# Side-chain swaps in a nanobody against an ArsR family regulator

The target is an ArsR family transcriptional regulator from Coprococcus sp. OM04-5BH.

Target sequence: MPSVDDCAAVAEVFKLISDGSRLRILWLLCHREVSVGDIAEMMDMSNPAVSHHLKLLKQSGLVDSRREGKEVFYRLADTEQAELIHRACETMFHITCPTE

Starting nanobody, numbered sequentially rather than by an antibody scheme: QVQLQESGGGLVQPGGSLRLSCAASGDDISFNSEGWYRQAPGHQRELVAVKLVDGTELYTESVKGRFTISRDNARKMVYLQMNSLKPEDTAVYYCNADRRARVGGSWKWYQYWGQGTQVTVSS

Structure prediction before any mutation:
């Protein structure tokens, strides 16, 4: 039986993915690492909106970032929550990711 | 142990066309996405076009309707067809591929880059 704390953590992940724009960003990050500017261009969103969504996703451990010069790049994090989202996206969006 | 190599760059007049090719060699692995970046002198590298594993194609706004990304899986080739070229398309173009794979119980991201091919659009 999952603990109360485990259930709360999973519930927060579901709250984060209940936003369509955030889910589209997560879908893109299932495929590649992308900068804020490139996400905005590819998803037809403003830079501030993308930055806001990514901040929320990072705070909850779903994405990580790295800095390269003046650019910040985002990718799915190496966490159990991000693994859950990746598997959900594969199933729901019919993505077949490569295996080792 | 995967190497990407671009070809097809060159000098072309405004309104002209070029087709860039990217050959993958080495280990026979699959990618989550394949795409093209470009970098003009004094500018940051920008994503131009990407083809995702599900077949989705995404383009930066400035090239929509003019550039087309395509893939030949049998030959391990990715192409960028560039039509209606403009001087602002002048840049070094880089082929790129991203892969997420499970290694030792953890997910790892791998990026592969070509060496770049110069595209110059000038009168």
């Amino acid at each position: 039986m999952p603990s109360v704390d485990d259930c709360a953590a999973v519930a927060e992940v579901f709250k984060l993915i209940s936003d369509g724009s955030r889910l589209r960003i997560l879908w893109l990050l299932c495929h590649r690492e992308v900068s804020v500017g490139d996400i905005a261009e590819m998803m037809d969103m403003s830079n501030p909106a993308v930055s806001h969504h990514l901040k929320l996703l990072k705070q909850s451990g779903l994405v990580d970032s790295r800095r390269e010069g003046k650019e910040v790049f985002y990718r799915l994090a190496d966490t159990e929550q991000a693994e859950l989202i990746h598997r959900a996206c594969e199933t729901m969006f019919h993505i077949t990711c490569p295996t080792e | 142990q995967v190497q990407l190599q671009e070809s097809g760059g060159g000098l072309v007049q405004p309104g002209g066309s070029l087709r860039l090719s990217c050959a993958a060699s080495g280990d026979d692995i699959s990618f989550n996405s394949e795409g093209w970046y470009r970098q003009a002198p004094g500018h940051q590298r920008e994503l131009v076009a990407v083809k995702l594993v599900d077949g989705t194609e995404l383009y930066t706004e400035s090239v929509k309707g003019r550039f087309t990304i395509s893939r030949d899986n049998a030959r391990k080739m990715v192409y960028l067809q560039m039509n209606s070229l403009k001087p602002e398309d002048t840049a070094v173009y880089y082929c790129n591929a991203d892969r997420r794979a499970r290694v030792g119980g953890s997910w790892k991201w791998y990026q592969y880059w070509g060496q770049g091919t110069q595209v110059t659009v000038s009168s």

Every structure and binding verdict here is a computed prediction, not a measurement.

## CDR2 and CDR1

The first variant is L58V+Y59T. Binder L58 rests against target W27, M42 and M43, while Y59 only grazes M42. Predicted binding deteriorates versus the parent sequence. V58 reaches only M42 and T59 has no lasting contact, so the shorter side chains probably cover less of this hydrophobic patch.

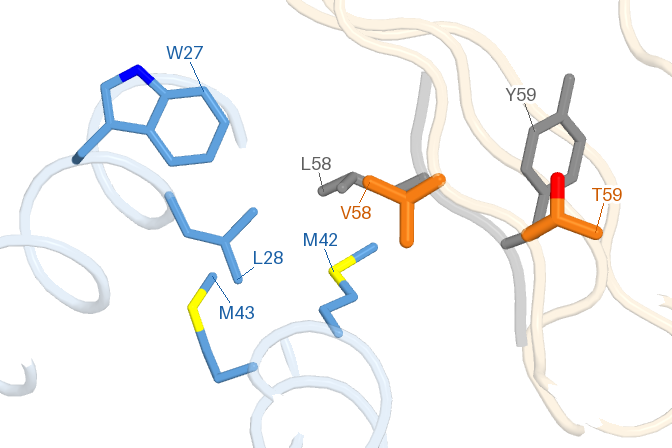
L58V+Y59T near target W27, L28, M42 and M43, with old side chains gray, new ones orange and target residues blue. Throughout, dashed lines are the polar contacts of just the one model drawn; the text follows the consensus of the predictions, so the two can differ.

Next is S33L+Y59F. Binder S33 hydrogen-bonds to target R32 and the H31 backbone, and Y59 is peripheral. The model estimates that the pair sharply diminishes binding. No reliable pose emerges. Leucine cannot make serine's side-chain hydrogen bonds, a plausible cause, though neither swap is tested alone.

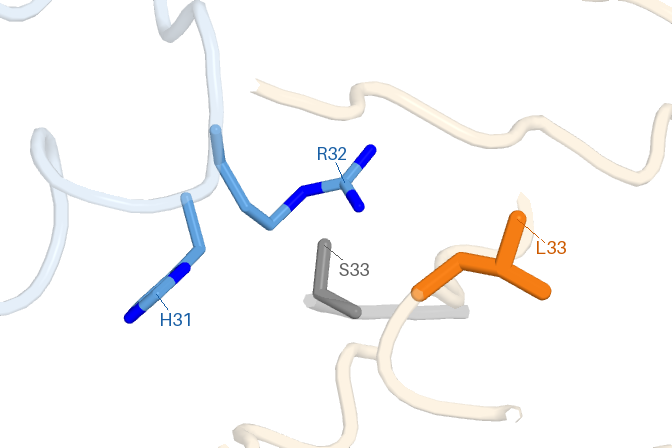
S33L beside target H31 and R32.

## CDR3 and the target's acidic residues

V103Y replaces a binder valine that touches target E100. By the model's reckoning, this variant binds about as well as the parent sequence. Y103 hydrogen-bonds to E100 through its backbone, which suggests the ring itself adds little.

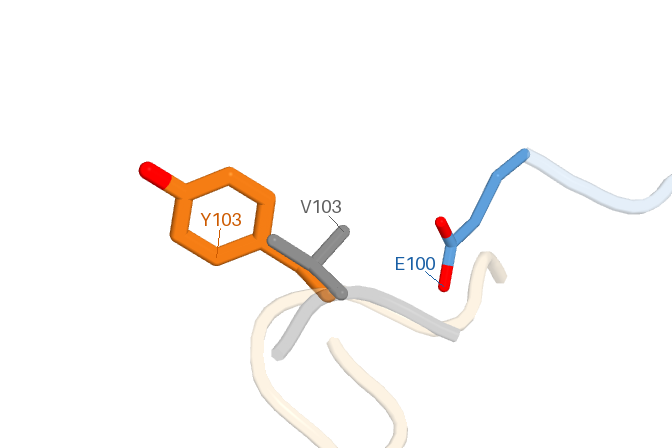
V103Y beside target E100.

D98Q changes a binder aspartate that lies against target R32 and hydrogen-bonds to the E33 backbone. Of the two sequences, the better predicted binder is the variant, which becomes the parent sequence. Q98 keeps both interactions and also packs against E33. Elsewhere, binder R100 and R45 gain salt bridges to target E83 and E71, respectively. A longer, neutral amide probably sits more comfortably beside a glutamate than another acid does.

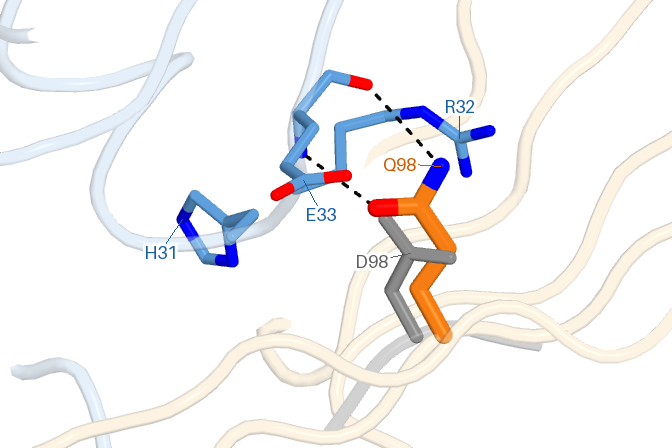
D98Q with target H31, R32 and E33.

W107N removes a binder tryptophan that leans on target E83 and hydrogen-bonds to it. Relative to the parent sequence, the swap gives an equivalent predicted binder and is not kept. N107 still bonds to E83 and adds a backbone hydrogen bond to target D78. Polar contact may matter more here than bulk.

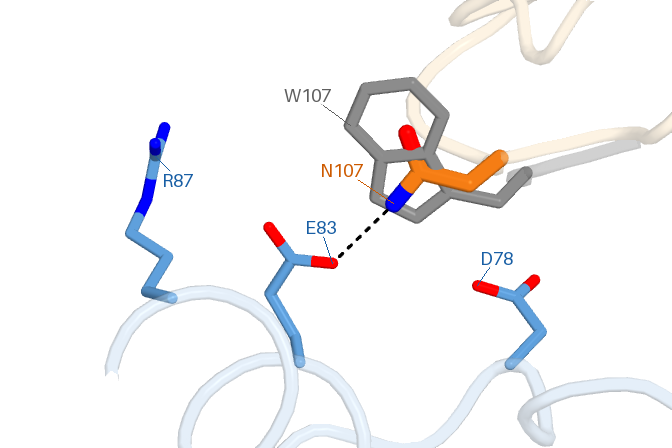
W107N with target D78, E83 and R87.

In R102Y+W109R, binder R102 only brushes target E100, whereas W109 spreads across target C30, H31, R32, E33 and R75. Predicted binding deteriorates steeply. The model cannot place the variant reliably. Replacing a broad ring with a positive charge near two target arginines is a likely problem, although R102Y may contribute.

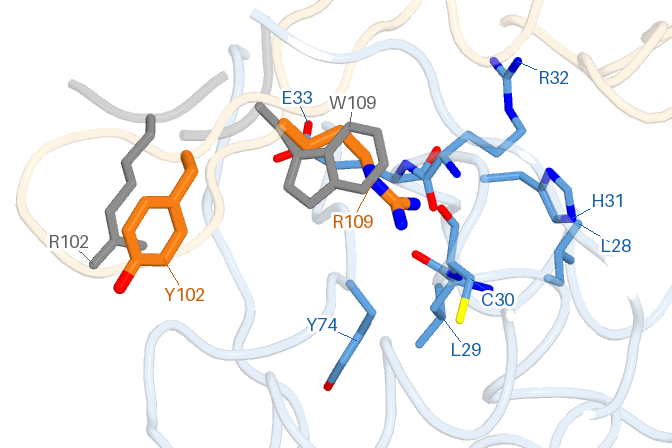
W109R+R102Y, laid onto the earlier design's pose, with target C30, H31, R32 and E33 among the residues drawn.

## The loops surrounding target H31

N32F+D54L alters binder N32, which contacts target H31 and P98, and D54, which skims target W27, H31 and I95. The model estimates that binding is greatly diminished. L54 finds target H94 and I95, but F32 has no stable partner and binder S33 loses its bond to the H31 backbone. The added hydrophobic bulk may disturb the fit around H31.

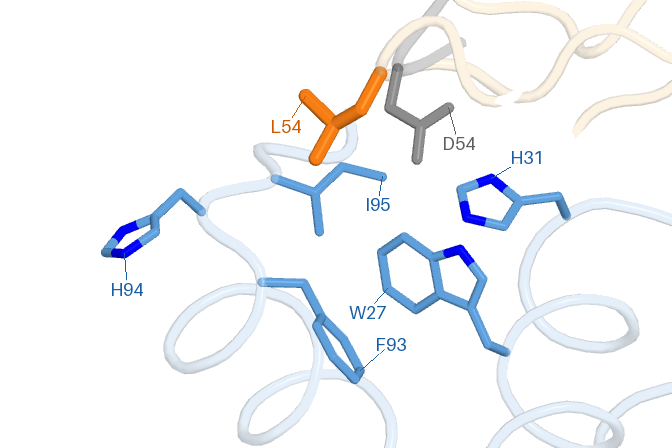
D54L with target W27, H31, F93, H94 and I95.

W107K+W109D replaces the binder tryptophans facing target E83 and the C30–E33/R75 patch, respectively. By the model's reckoning, the variant is weaker than the parent sequence. K107 forms a salt bridge with E83 and D109 with R75, but the broad packing at 109 disappears. Since 107 tolerates asparagine, I suspect the loss of W109, which the new charge pairs apparently cannot offset.

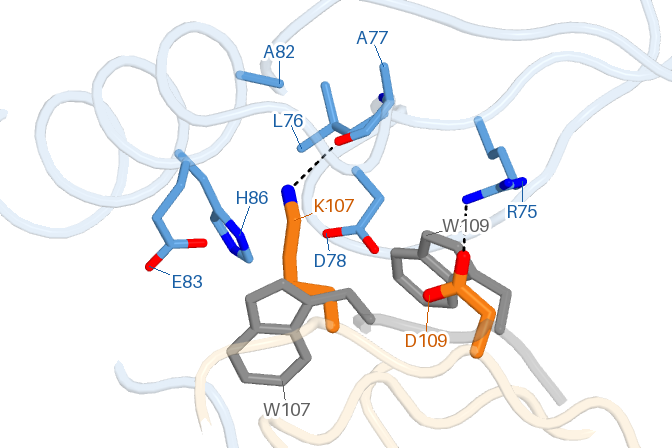
W109D+W107K with target R75, D78, E83 and neighboring residues.

L52Y enlarges a binder leucine that sits against target W27 and H31. The parent sequence is the better predicted binder by a wide margin. Y52 actually touches more, adding target L28 and R32, while binder S33 loses its packing against R32. Crowding is possible, but the contacts do not clearly explain so large a drop.

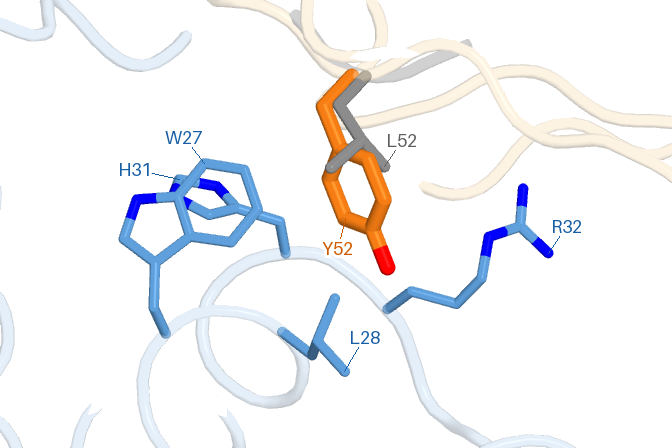
L52Y with target W27, L28, H31 and R32.

N32D+K108E changes binder N32, still against target H31 and P98, and K108, which has no consistent target contact. The pair makes a better predicted binder and joins D98Q in the parent sequence. D32 keeps only H31, and E108 has no steady partner. CDR2 shifts: binder D54 now hydrogen-bonds to target W27, and L52 moves from W27 to L28. That adjustment or the more negative charge could help, but neither swap can be credited individually.

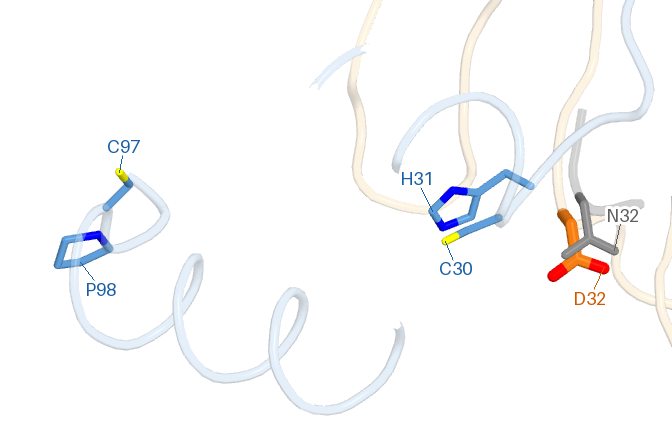
N32D with target C30, H31, C97 and P98.

## The W27 and L28 patch and neighboring contacts

D54G+L58S trims binder D54, bonded to target W27, and L58, which now rests on target L28. Predicted binding deteriorates severely, and no dependable pose is found. Giving up a hydrogen bond and a hydrophobic contact together may leave CDR2 too little to hold.

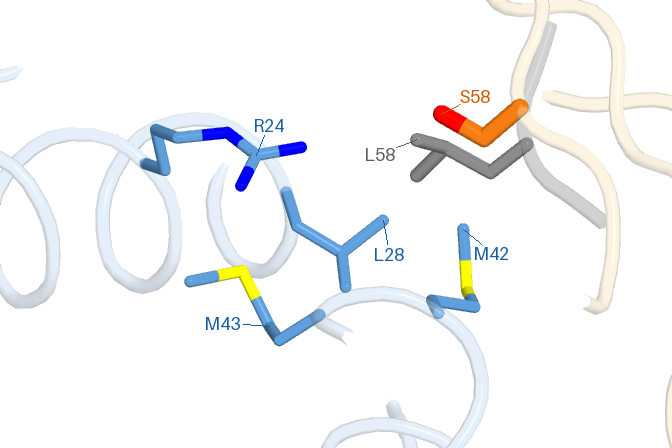
L58S with target R24, L28, M42 and M43.

D54G+R100K changes the same binder aspartate along with R100, the salt-bridge partner of target E83. The model estimates a large loss of binding. Again the pose is uncertain. Lysine keeps the charge but lacks arginine's reach and hydrogen-bonding geometry. However, D54G appears in both of these variants and could be responsible.

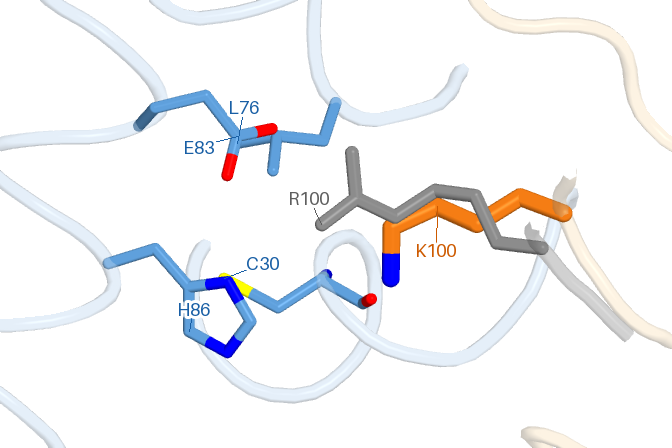
R100K, laid onto the earlier design's pose, with target C30, L76, E83 and H86.

S33D+V53N swaps the binder serine bonded to target H31 and R32, plus a valine that scarcely reaches H31. By the model's reckoning, the variant is much weaker than the parent sequence. D33 forms a salt bridge with R32 and N53 hydrogen-bonds to H31, yet position 33 loses its bond to the H31 backbone. That may be the costly part, since an aspartate carboxylate cannot donate a hydrogen bond as serine does.

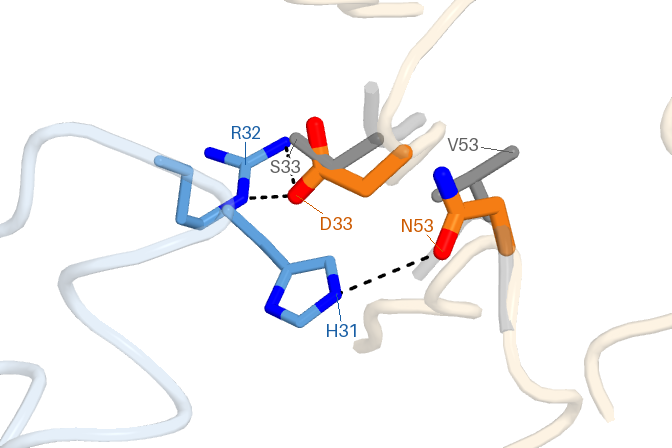
S33D+V53N with target H31 and R32.

S33G+L58Y removes that same serine side chain and enlarges the binder leucine on target L28. Of the two sequences, the parent is by far the better predicted binder. G33 hardly reaches target R32, Y58 contacts target E41 and M42 instead of L28, and binder D54 loses its bond to W27. Both sites give up their original interactions, so either swap could explain the result.

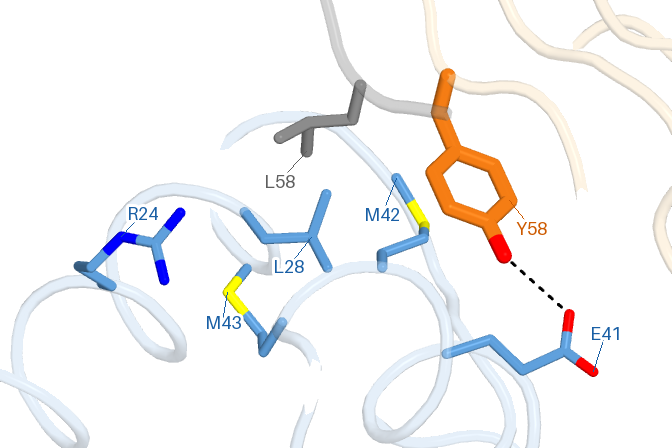
L58Y with target R24, L28, E41, M42 and M43.

## The CDR3 tip and the R32 site

S106R replaces a binder serine in marginal contact with target D78. It makes an equivalent predicted binder and is not carried forward. R106 remains just as marginal and forms no salt bridge, so a nearby opposite charge seems insufficient by itself.

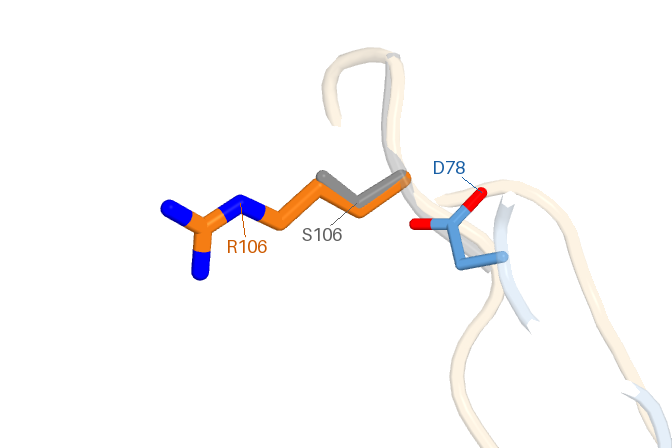
S106R beside target D78.

V50Q alters a binder valine nestled against target R32 and M42. Predicted binding deteriorates sharply versus the parent sequence. Q50 gains a hydrogen bond to R32 but loses M42. This spot probably suits a compact nonpolar group that can touch both methionine and arginine's hydrocarbon stem.

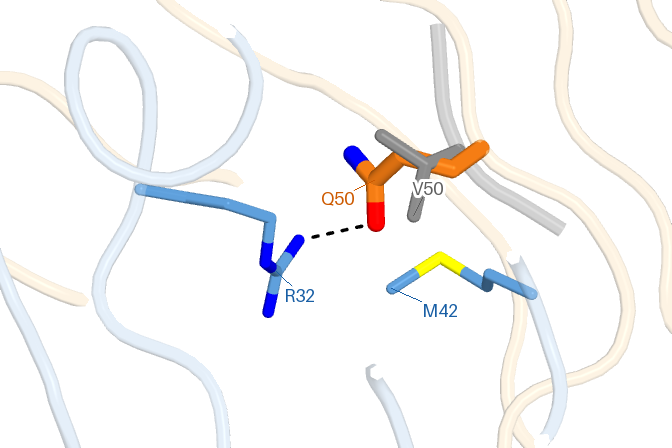
V50Q with target R32 and M42.

R100I changes only the binder arginine paired with target E83. The model estimates that it drastically diminishes binding. No trustworthy pose results. Isoleucine is shorter and uncharged, so the likely cost is the long polar reach toward E83.

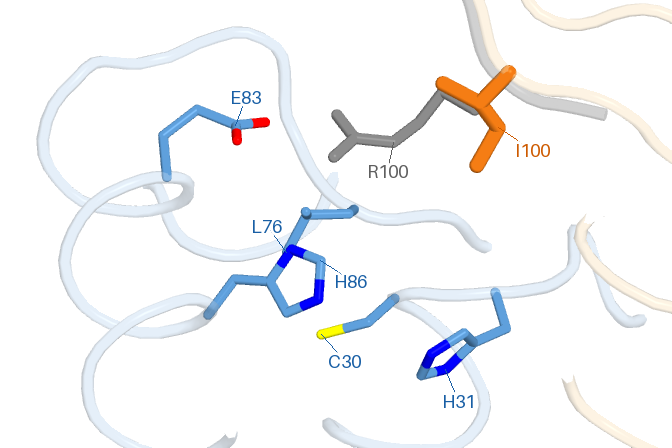
R100I, laid onto the earlier design's pose, with target C30, H31, L76, E83 and H86.

S33Q lengthens the binder serine bonded to target R32 and the H31 backbone. By the model's reckoning, the variant is far weaker than the parent sequence. It has no well-defined pose. Glutamine can hydrogen-bond, so size or geometry is the likelier problem. Together with the leucine, aspartate and glycine variants, this suggests the site needs a small hydroxyl side chain.

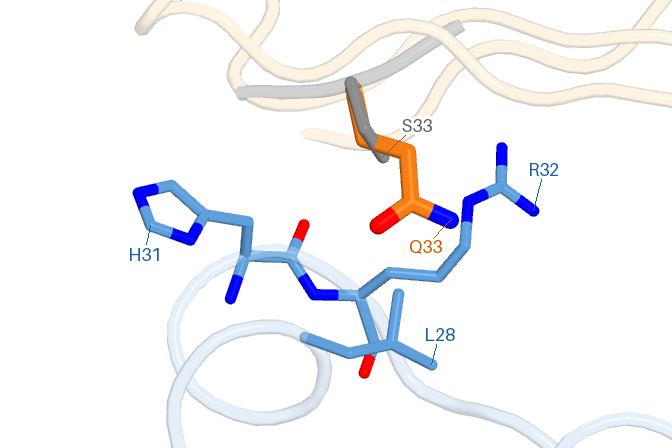
S33Q, laid onto the earlier design's pose, with target L28, H31 and R32.

## What this target wants

The best design overall is N32D+D98Q+K108E. It is predicted to bind far better than the starting nanobody, with moderate confidence in the modelled interface.

Final sequence: QVQLQESGGGLVQPGGSLRLSCAASGDDISFDSEGWYRQAPGHQRELVAVKLVDGTELYTESVKGRFTISRDNARKMVYLQMNSLKPEDTAVYYCNAQRRARVGGSWEWYQYWGQGTQVTVSS

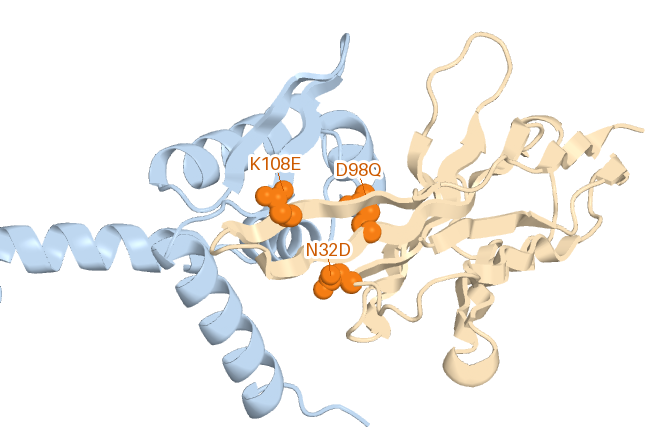
The final complex, with the target pale blue, the binder pale orange and side chains that differ from the start as orange spheres.

The predictions favor a close fit around target H31, R32 and E33. On the binder, that means a small hydroxyl at 33, a neutral amide at 98 and probably a broad aromatic at 109, supported by hydrogen bonds from Y37, N96 and Q111. D32 and E108 are favored as a pair.

Toward target W27, L28 and M42, they favor modest aliphatic side chains at binder 50, 52 and 58, with D54 bonding to W27. Target E83 is best served by arginine at binder 100 and a hydrogen-bonding partner at 107. Binder 103 and 106 each tolerate a larger residue without predicted gain.

Avoid enlarging binder 33 or 52, making 50 polar or making 100 hydrophobic. Be wary, too, of trading established packing or backbone hydrogen bonds for a new salt bridge, since the variants that do so at 33 and 109 have weaker predicted binding.